# Nanobody variants against a helix-turn-helix domain-containing protein

Target, a helix-turn-helix domain-containing protein: MSQQRFLTLADVAEILSISVPQARAMVRSGELPAIQVGGRGQWRVEKAKLEEYIQRGYERTQHAVREGTLQ

Starting nanobody, numbered sequentially along the chain: EVQLVESGGGVVQPGGSLRLSCAASGFTSDLSIMYWYRQAAGIERELIASITSSGITRYVDSVKGRFTISRDNSENTMYLQMNSLRAEDTGLYYCAKTEFYRRSSGPGPALRDYWGQGTLVTVSS

Modelled complex:
Amino acid sequence: MSQQRFLTLADVAEILSISVPQARAMVRSGELPAIQVGGRGQWRVEKAKLEEYIQRGYERTQHAVREGTLQ
Amino acid sequence: EVQLVESGGGVVQPGGSLRLSCAASGFTSDLSIMYWYRQAAGIERELIASITSSGITRYVDSVKGRFTISRDNSENTMYLQMNSLRAEDTGLYYCAKTEFYRRSSGPGPALRDYWGQGTLVTVSS
């Protein structure tokens, strides 16, 4: 098991090379499963969920490219 | 530096089976996704199966029910059991790994991809 199981939105943004607002939109929409913690409702993303998201992303992108639905 | 080495490729008749192995060595993170890709002559490399560090598997439709990906984290090894092989499964099979690095002062991106050299699978009668 990882020593640190959860990532902040800043961590997600860095790992995926996207902006923090983009990472926030992903978790708010449910595209990237996450939880809110603390009294201020800070977002946290489990490393395992980010792994699954990336895994599905590779498969979805390949399928879309082969079907001609993405550029 | 992570190194990936595939093994287990060979020549087999249609309907036969092969088991591929991918051994990972060098510095590795505890969170990673491992993949099998294959490449037939004249075609772009195709993702066919993947497995997360926690064991969640995914497959493309063309191999579902015939191929099984598995992973032994204690040995840093991934496997692909290929059953009911067909001529169209012929190609160079690559092991790949995506590793997540911690936020630290180290150089390079937080998400890094590694590739093996490939192992040849030939299915012919």
């Amino acid at each position: 098991m990882s020593q640190q199981r959860f990532l902040t939105l800043a961590d997600v943004a860095e790992i995926l090379s996207i902006s923090v607002p983009q990472a926030r939109a992903m978790v708010r929409s449910g595209e990237l499963p996450a939880i809110q913690v603390g009294g201020r409702g800070q977002w946290r993303v489990e490393k395992a969920k980010l792994e699954e998201y990336i895994q599905r992303g590779y498969e979805r992108t390949q399928h879309a490219v082969r079907e001609g639905t993405l550029q | 530096e992570v190194q990936l080495v595939e093994s287990g490729g060979g020549v087999v008749q249609p309907g036969g089976s092969l088991r591929l192995s991918c051994a990972a060595s060098g510095f590795t993170s505890d969170l990673s996704i491992m993949y099998w890709y294959r490449q037939a002559a004249g075609i772009e490399r195709e993702l066919i199966a993947s497995i997360t560090s926690s064991g969640i598997t995914r497959y493309v439709d063309s191999v579902k029910g015939r191929f099984t990906i598995s992973r032994d984290n204690s040995e840093n090894t991934m496997y692909l059991q290929m059953n009911s092989l067909r001529a169209e499964d012929t190609g160079l099979y690559y092991c790949a790994k995506t590793e997540f690095y911690r936020r630290s002062s180290g150089p390079g991106p937080a998400l890094r991809d590694y590739w093996g050299q490939g192992t040849l699978v030939t299915v012919s009668s």

All structures and rankings here are predicted by computation, and none has been measured.

## CDR1 and CDR2 around the target's Glu51

The first step, T52Y+D113Y, ranks lower than the starting design, which remains the incumbent. Thr52 in CDR2 lies against the target's Glu51 and Gln55, while Asp113 in CDR3 hydrogen-bonds to target Tyr58. With both tyrosines the binder cannot be placed reliably, and neither replacement can be blamed alone.

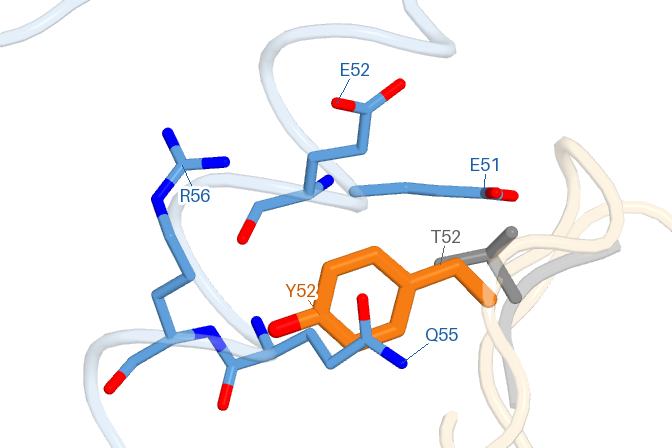
T52Y laid onto the incumbent's pose, with the old side chain gray, the new one orange, and target Glu51, Glu52, Gln55 and Arg56 blue. Only one of the repeated predictions is pictured each time, with dashes for its possible hydrogen bonds; only those that persist from model to model count as bonds in the text.

T52R on its own ranks far lower, again without a dependable model of the complex. Arginine and tyrosine are both much larger than threonine, which suggests that space beside target Glu51 and Gln55 is limited, even for a side chain whose charge complements the glutamate.

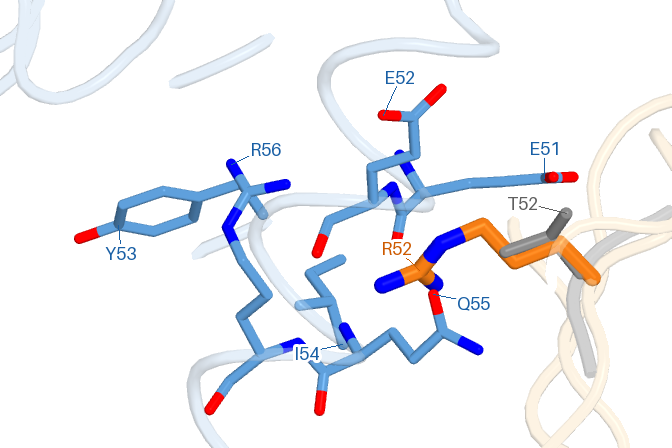
T52R laid onto the incumbent's pose, near target Glu51, Glu52 and Gln55.

In CDR1, L31K ranks far below the incumbent. The binder's Leu31 rests against target Lys47 and Glu51, presumably along their hydrocarbon stems. The variant's placement is uncertain, but a lysine here would exchange nonpolar packing for a positive charge near the target's own lysine.

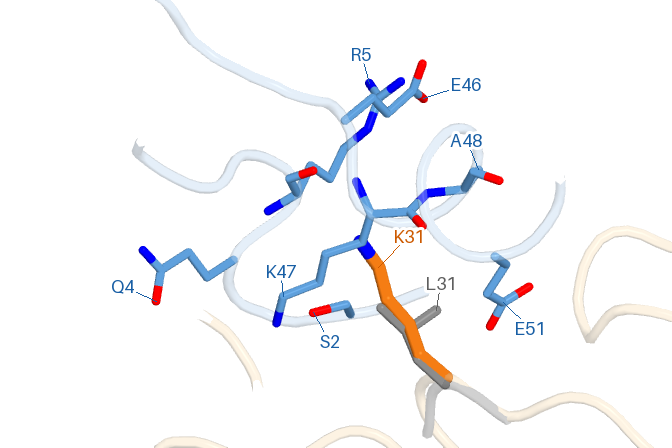
L31K laid onto the incumbent's pose, beside target Lys47 and Glu51.

L31R also ranks far lower and yields no trustworthy pose. Both basic replacements fare poorly despite the nearby target Glu51, so this spot probably rewards hydrophobic contact more than a possible salt bridge.

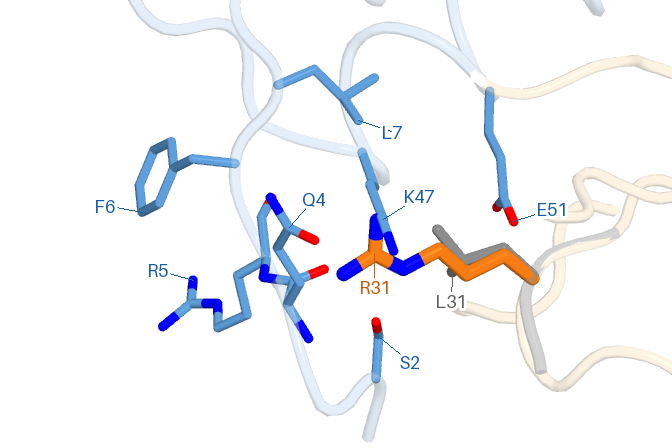
L31R laid onto the incumbent's pose, near target Leu7, Lys47 and Glu51.

## The loops facing the target's Ile15 and Gln55

A110G, in CDR3, ranks higher and is carried forward. The binder's Ala110 touches target Ile15, whereas the glycine keeps no consistent contact, and a backbone hydrogen bond from binder Ser32 to target Glu51 disappears too. The contacts do not explain the gain. One possibility is that glycine lets the loop adopt a shape that a side chain hinders.

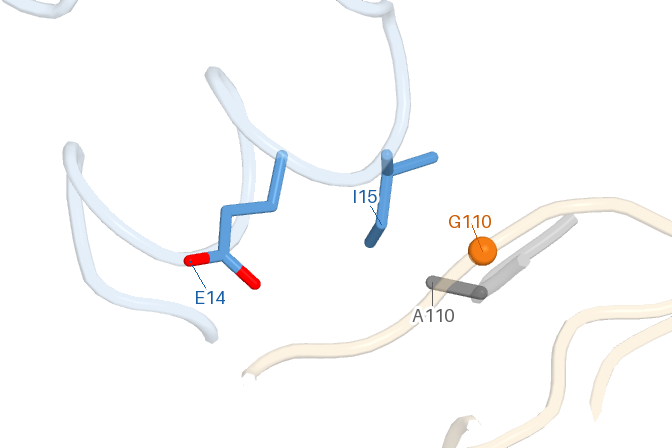
A110G beside target Glu14 and Ile15.

The CDR2 pair S53G+I56W ranks far lower than the new incumbent. Binder Ser53 hydrogen-bonds to target Glu51 through both backbone and side chain, and binder Ile56 lies against target Glu52 while its backbone bonds to target Gln55. The variant has no reliable placement. The missing hydroxyl, the bulky indole or both could be responsible.

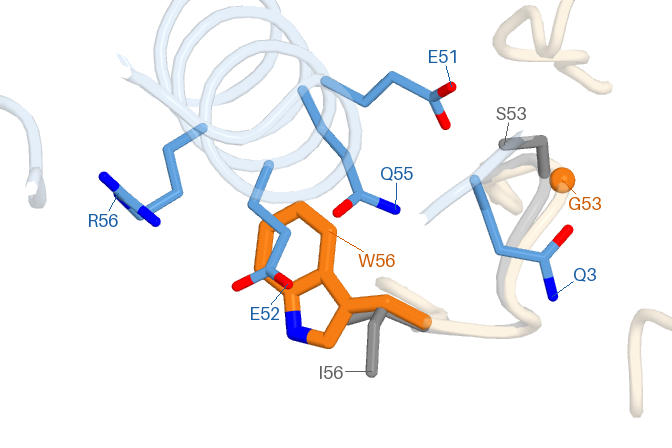
S53G+I56W laid onto the incumbent's pose, near target Glu51, Glu52 and Gln55.

With L31M+Y35V in CDR1 the design ranks far higher, and both replacements join the incumbent. Met31 retains the contacts with target Lys47 and Glu51 and also reaches target Leu7, as suits a longer, flexible nonpolar chain. Val35 gives up the tyrosine's packing against target Tyr58.

Elsewhere, binder Ser32 regains its bond to target Glu51, and binder Gly110 and Leu111 form backbone-to-backbone hydrogen bonds with target Glu14 and Ile15, respectively. Binder Leu47 loses contact with target Tyr58, and binder Ser50 loses its backbone bond to target Gln55. Methionine's reach is a plausible contributor, but this step does not separate the two replacements.

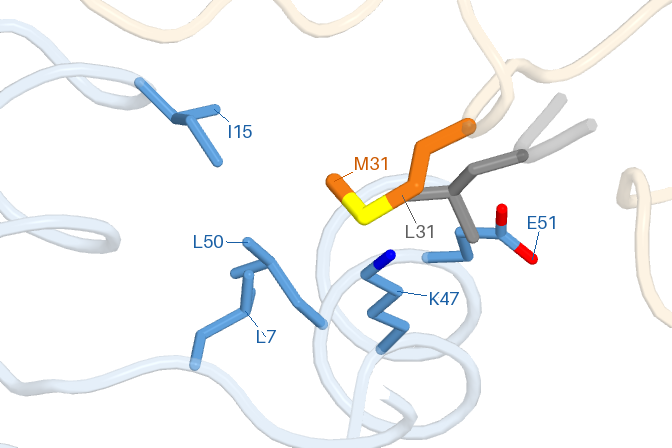
L31M among target Leu7, Ile15, Lys47, Leu50 and Glu51.

S50R+S53V ranks far lower. In the incumbent, these CDR2 serines hydrogen-bond to target Gln55 and Glu51, respectively. The variant removes both hydroxyls, adds bulk and gives no convincing complex. Small polar side chains probably fit best this close to the target helix.

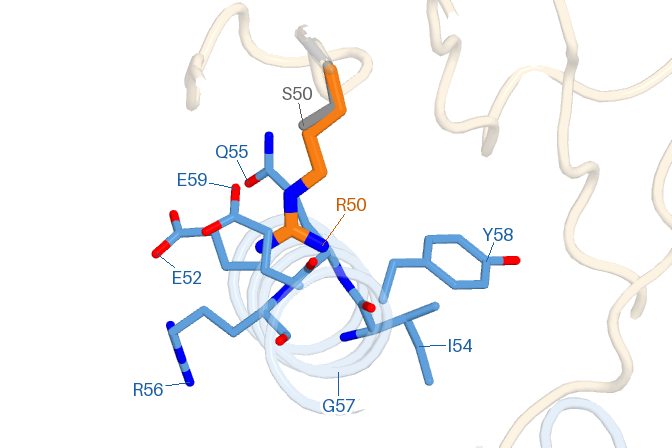
S50R laid onto the incumbent's pose, near target Gln55, Tyr58 and Glu59.

## Polar contacts along the target's Lys47 to Tyr58 stretch

T98S, in CDR3, ranks lower. Like the threonine, the serine touches target Tyr58 and hydrogen-bonds to it. Binder Ser50 recovers its backbone bond to target Gln55, but packing is lost between binder Met31 and target Glu51, and between binder Phe100 and target Leu50. The threonine's methyl group may help to position the surrounding loops.

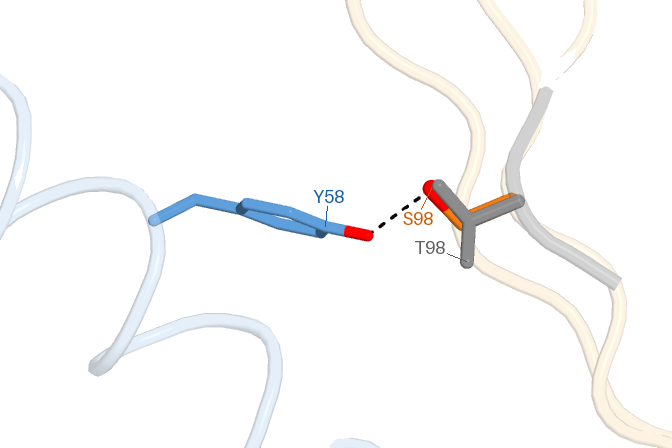
T98S beside target Tyr58.

I56T leaves the ranking about level, so the incumbent keeps isoleucine. Threonine preserves this CDR2 position's packing against target Glu52 and its backbone bond to target Gln55, and adds a hydrogen bond to that glutamate. Binder Leu47 and Ser50 also regain their lost contacts. The new bond may bring little because it replaces bonds to water.

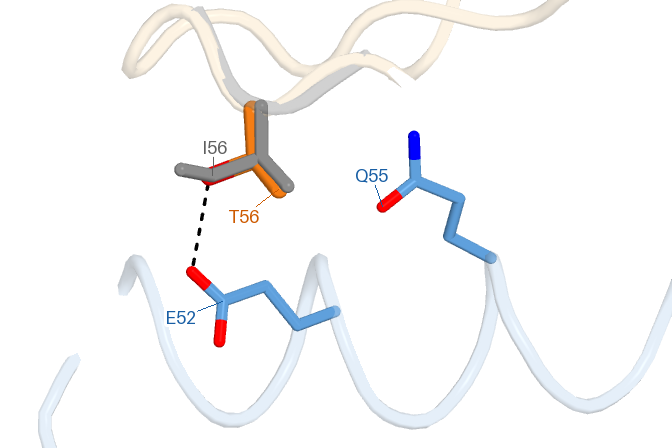
I56T beside target Glu52 and Gln55.

D30S+T57V ranks about the same as the incumbent and is not adopted. Asp30 in CDR1 forms a salt bridge with target Lys47, whereas serine only grazes that lysine and target Glu51. Position 57 in CDR2 just brushes target Gln55 with either side chain. Unless the replacements offset each other, the salt bridge seems to contribute little.

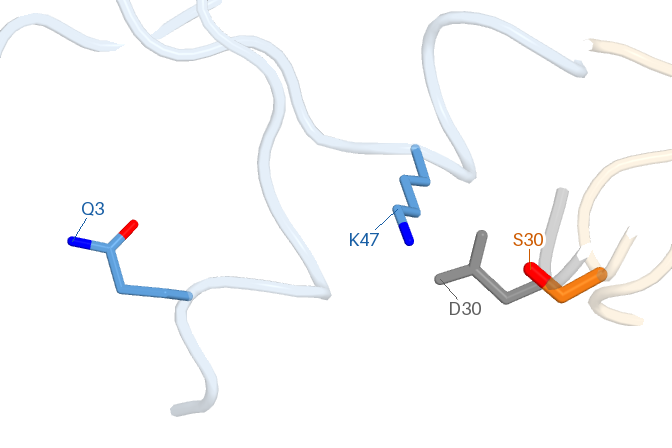
D30S near target Gln3 and Lys47.

For M31K+S50N the ranking is far lower. Lys31 loses the methionine's packing and makes only glancing contact with target Ser2 and Glu51. Its CDR1 neighbours suffer too: Asp30 loses its salt bridge, Ser32 its backbone bond, and Ile33 its contact with target Gln55. In contrast, binder Asn50 engages that glutamine more extensively than serine does, and binder Leu47 and Pro109 gain packing. The earlier L31K result makes lysine the likelier cause, although asparagine is not tested alone.

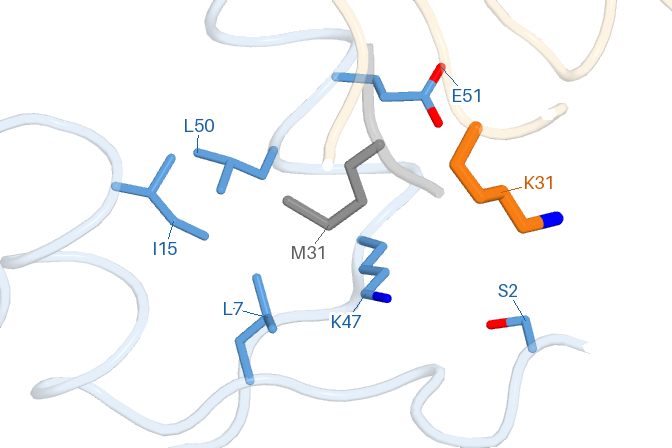
M31K near target Ser2, Leu7, Lys47 and Glu51.

## CDR3 at the target's Glu14 and Ile15

Y59L+G110A ranks far lower. In CDR2, Tyr59 only skims target Glu59, and leucine makes no lasting contact. In CDR3, Ala110 presses against target Glu14 and Ile15 but lacks the glycine's backbone bond to that glutamate. Binder Met31 gains contact with target Ile15 while leaving target Glu51, and binder Phe100 parts from target Leu50 and Glu51. This agrees with the earlier preference for glycine, though Y59L may share the cost.

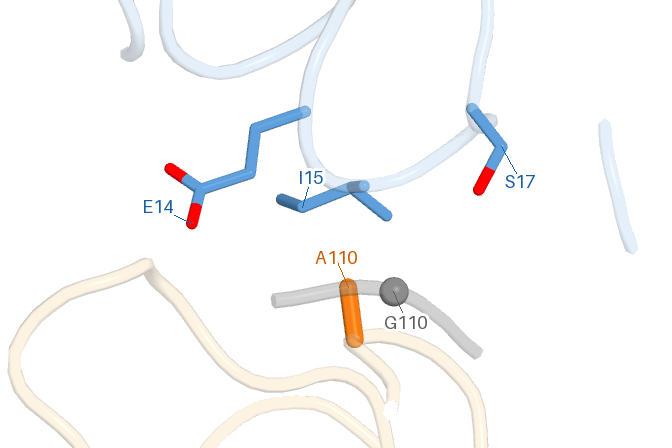
G110A beside target Glu14, Ile15 and Ser17.

G110S alone also ranks far below the incumbent. The serine touches target Ile15 and hydrogen-bonds to the backbone of target Glu14, but the bond between the two backbones is gone. Binder Met31 and Phe100 lose the same packing as in the previous step. Even a small side chain here appears to alter how the binder sits, at the expense of contacts elsewhere.

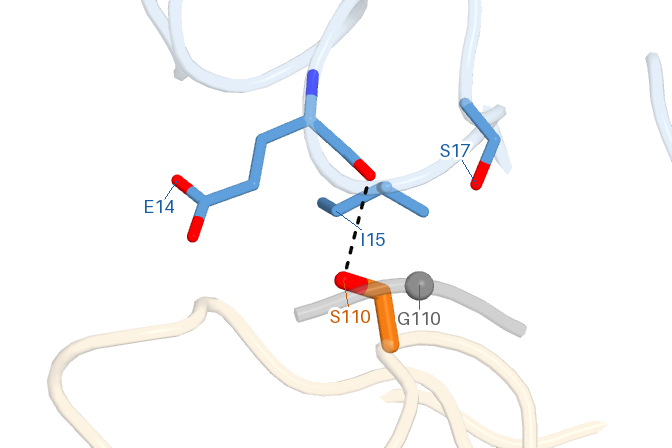
G110S beside target Glu14, Ile15 and Ser17.

## The surface around the target's Gln55 and Tyr58

V35W ranks higher and becomes the incumbent. Valine at this CDR1 position has no stable contact with the target, whereas tryptophan lies against target Gln55 and Tyr58. Binder Leu111 gains packing with target Ile54, and binder Asp113 with target Tyr58. The indole probably fills space that valine leaves empty. The gain comes despite the loss of binder Thr98's hydrogen bond to target Tyr58, binder Arg102's salt bridge with target Asp11, and binder Arg58's packing against target Glu59.

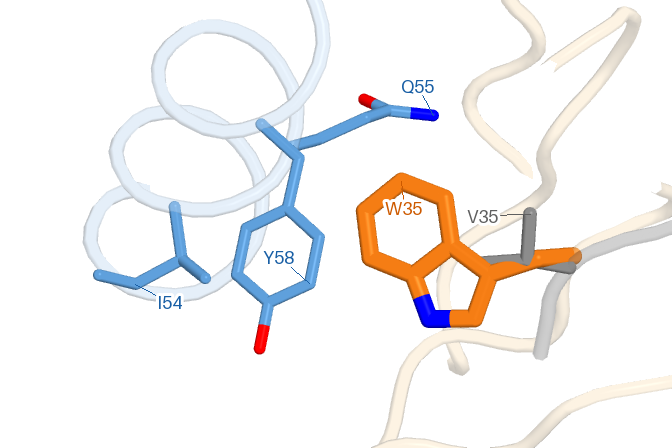
V35W beside target Ile54, Gln55 and Tyr58.

S50M ranks far lower. Methionine cannot reproduce this CDR2 serine's hydroxyl bond to target Gln55, and the prediction settles on no reliable arrangement. Every larger residue tried here belongs to a much lower-ranked variant, and this step isolates the position, pointing to crowding, the lost hydroxyl or both.

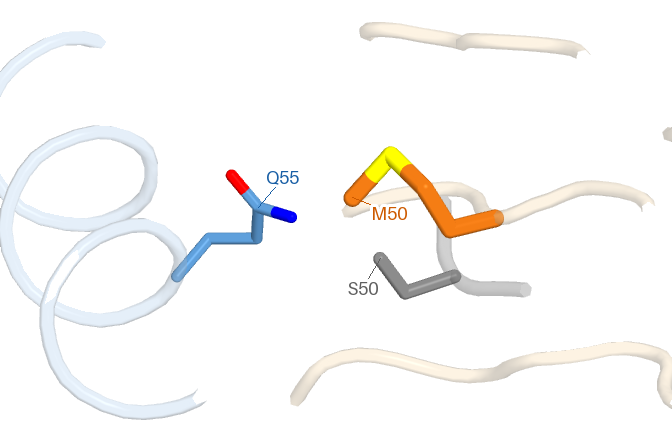
S50M laid onto the incumbent's pose, beside target Gln55.

## The whole interface

The best design carries L31M+Y35W+A110G relative to the start, ranks far higher than it, and has a confidently predicted interface.

Its sequence: EVQLVESGGGVVQPGGSLRLSCAASGFTSDMSIMWWYRQAAGIERELIASITSSGITRYVDSVKGRFTISRDNSENTMYLQMNSLRAEDTGLYYCAKTEFYRRSSGPGPGLRDYWGQGTLVTVSS

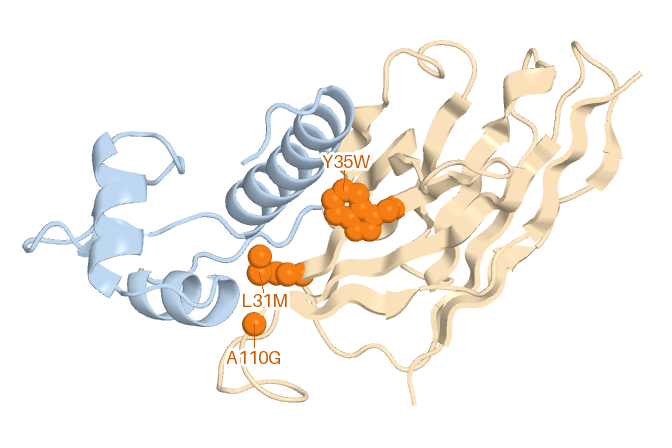
The whole complex, with the target pale blue, the binder pale orange, and the side chains from L31M+Y35W+A110G as orange spheres.

The predictions favor a binder that covers the target's nonpolar patch of Leu7, Ile15, Leu50 and Ile54, here with binder Met31, Ile33, Phe100 and Leu111. Binder position 31 does best with a hydrophobic side chain, and at position 35 tryptophan is preferred to valine, reaching target Gln55 and Tyr58.

Against target Glu51 and Gln55, the favored CDR2 residues are small and carry hydroxyls: Ser50, Thr52 and Ser53, the last tested only in pairs. In CDR3, the predictions prefer glycine at 110 and threonine over serine at 98. Binder Arg58 and Arg103 form salt bridges with target Glu59 and Glu14, though their value is untested, while binder positions 30, 56 and 57 tolerate the modest changes tried.

For predicted binding, the things to avoid are a positive charge at binder position 31, added bulk at 50 or 52, and even a small side chain at 110.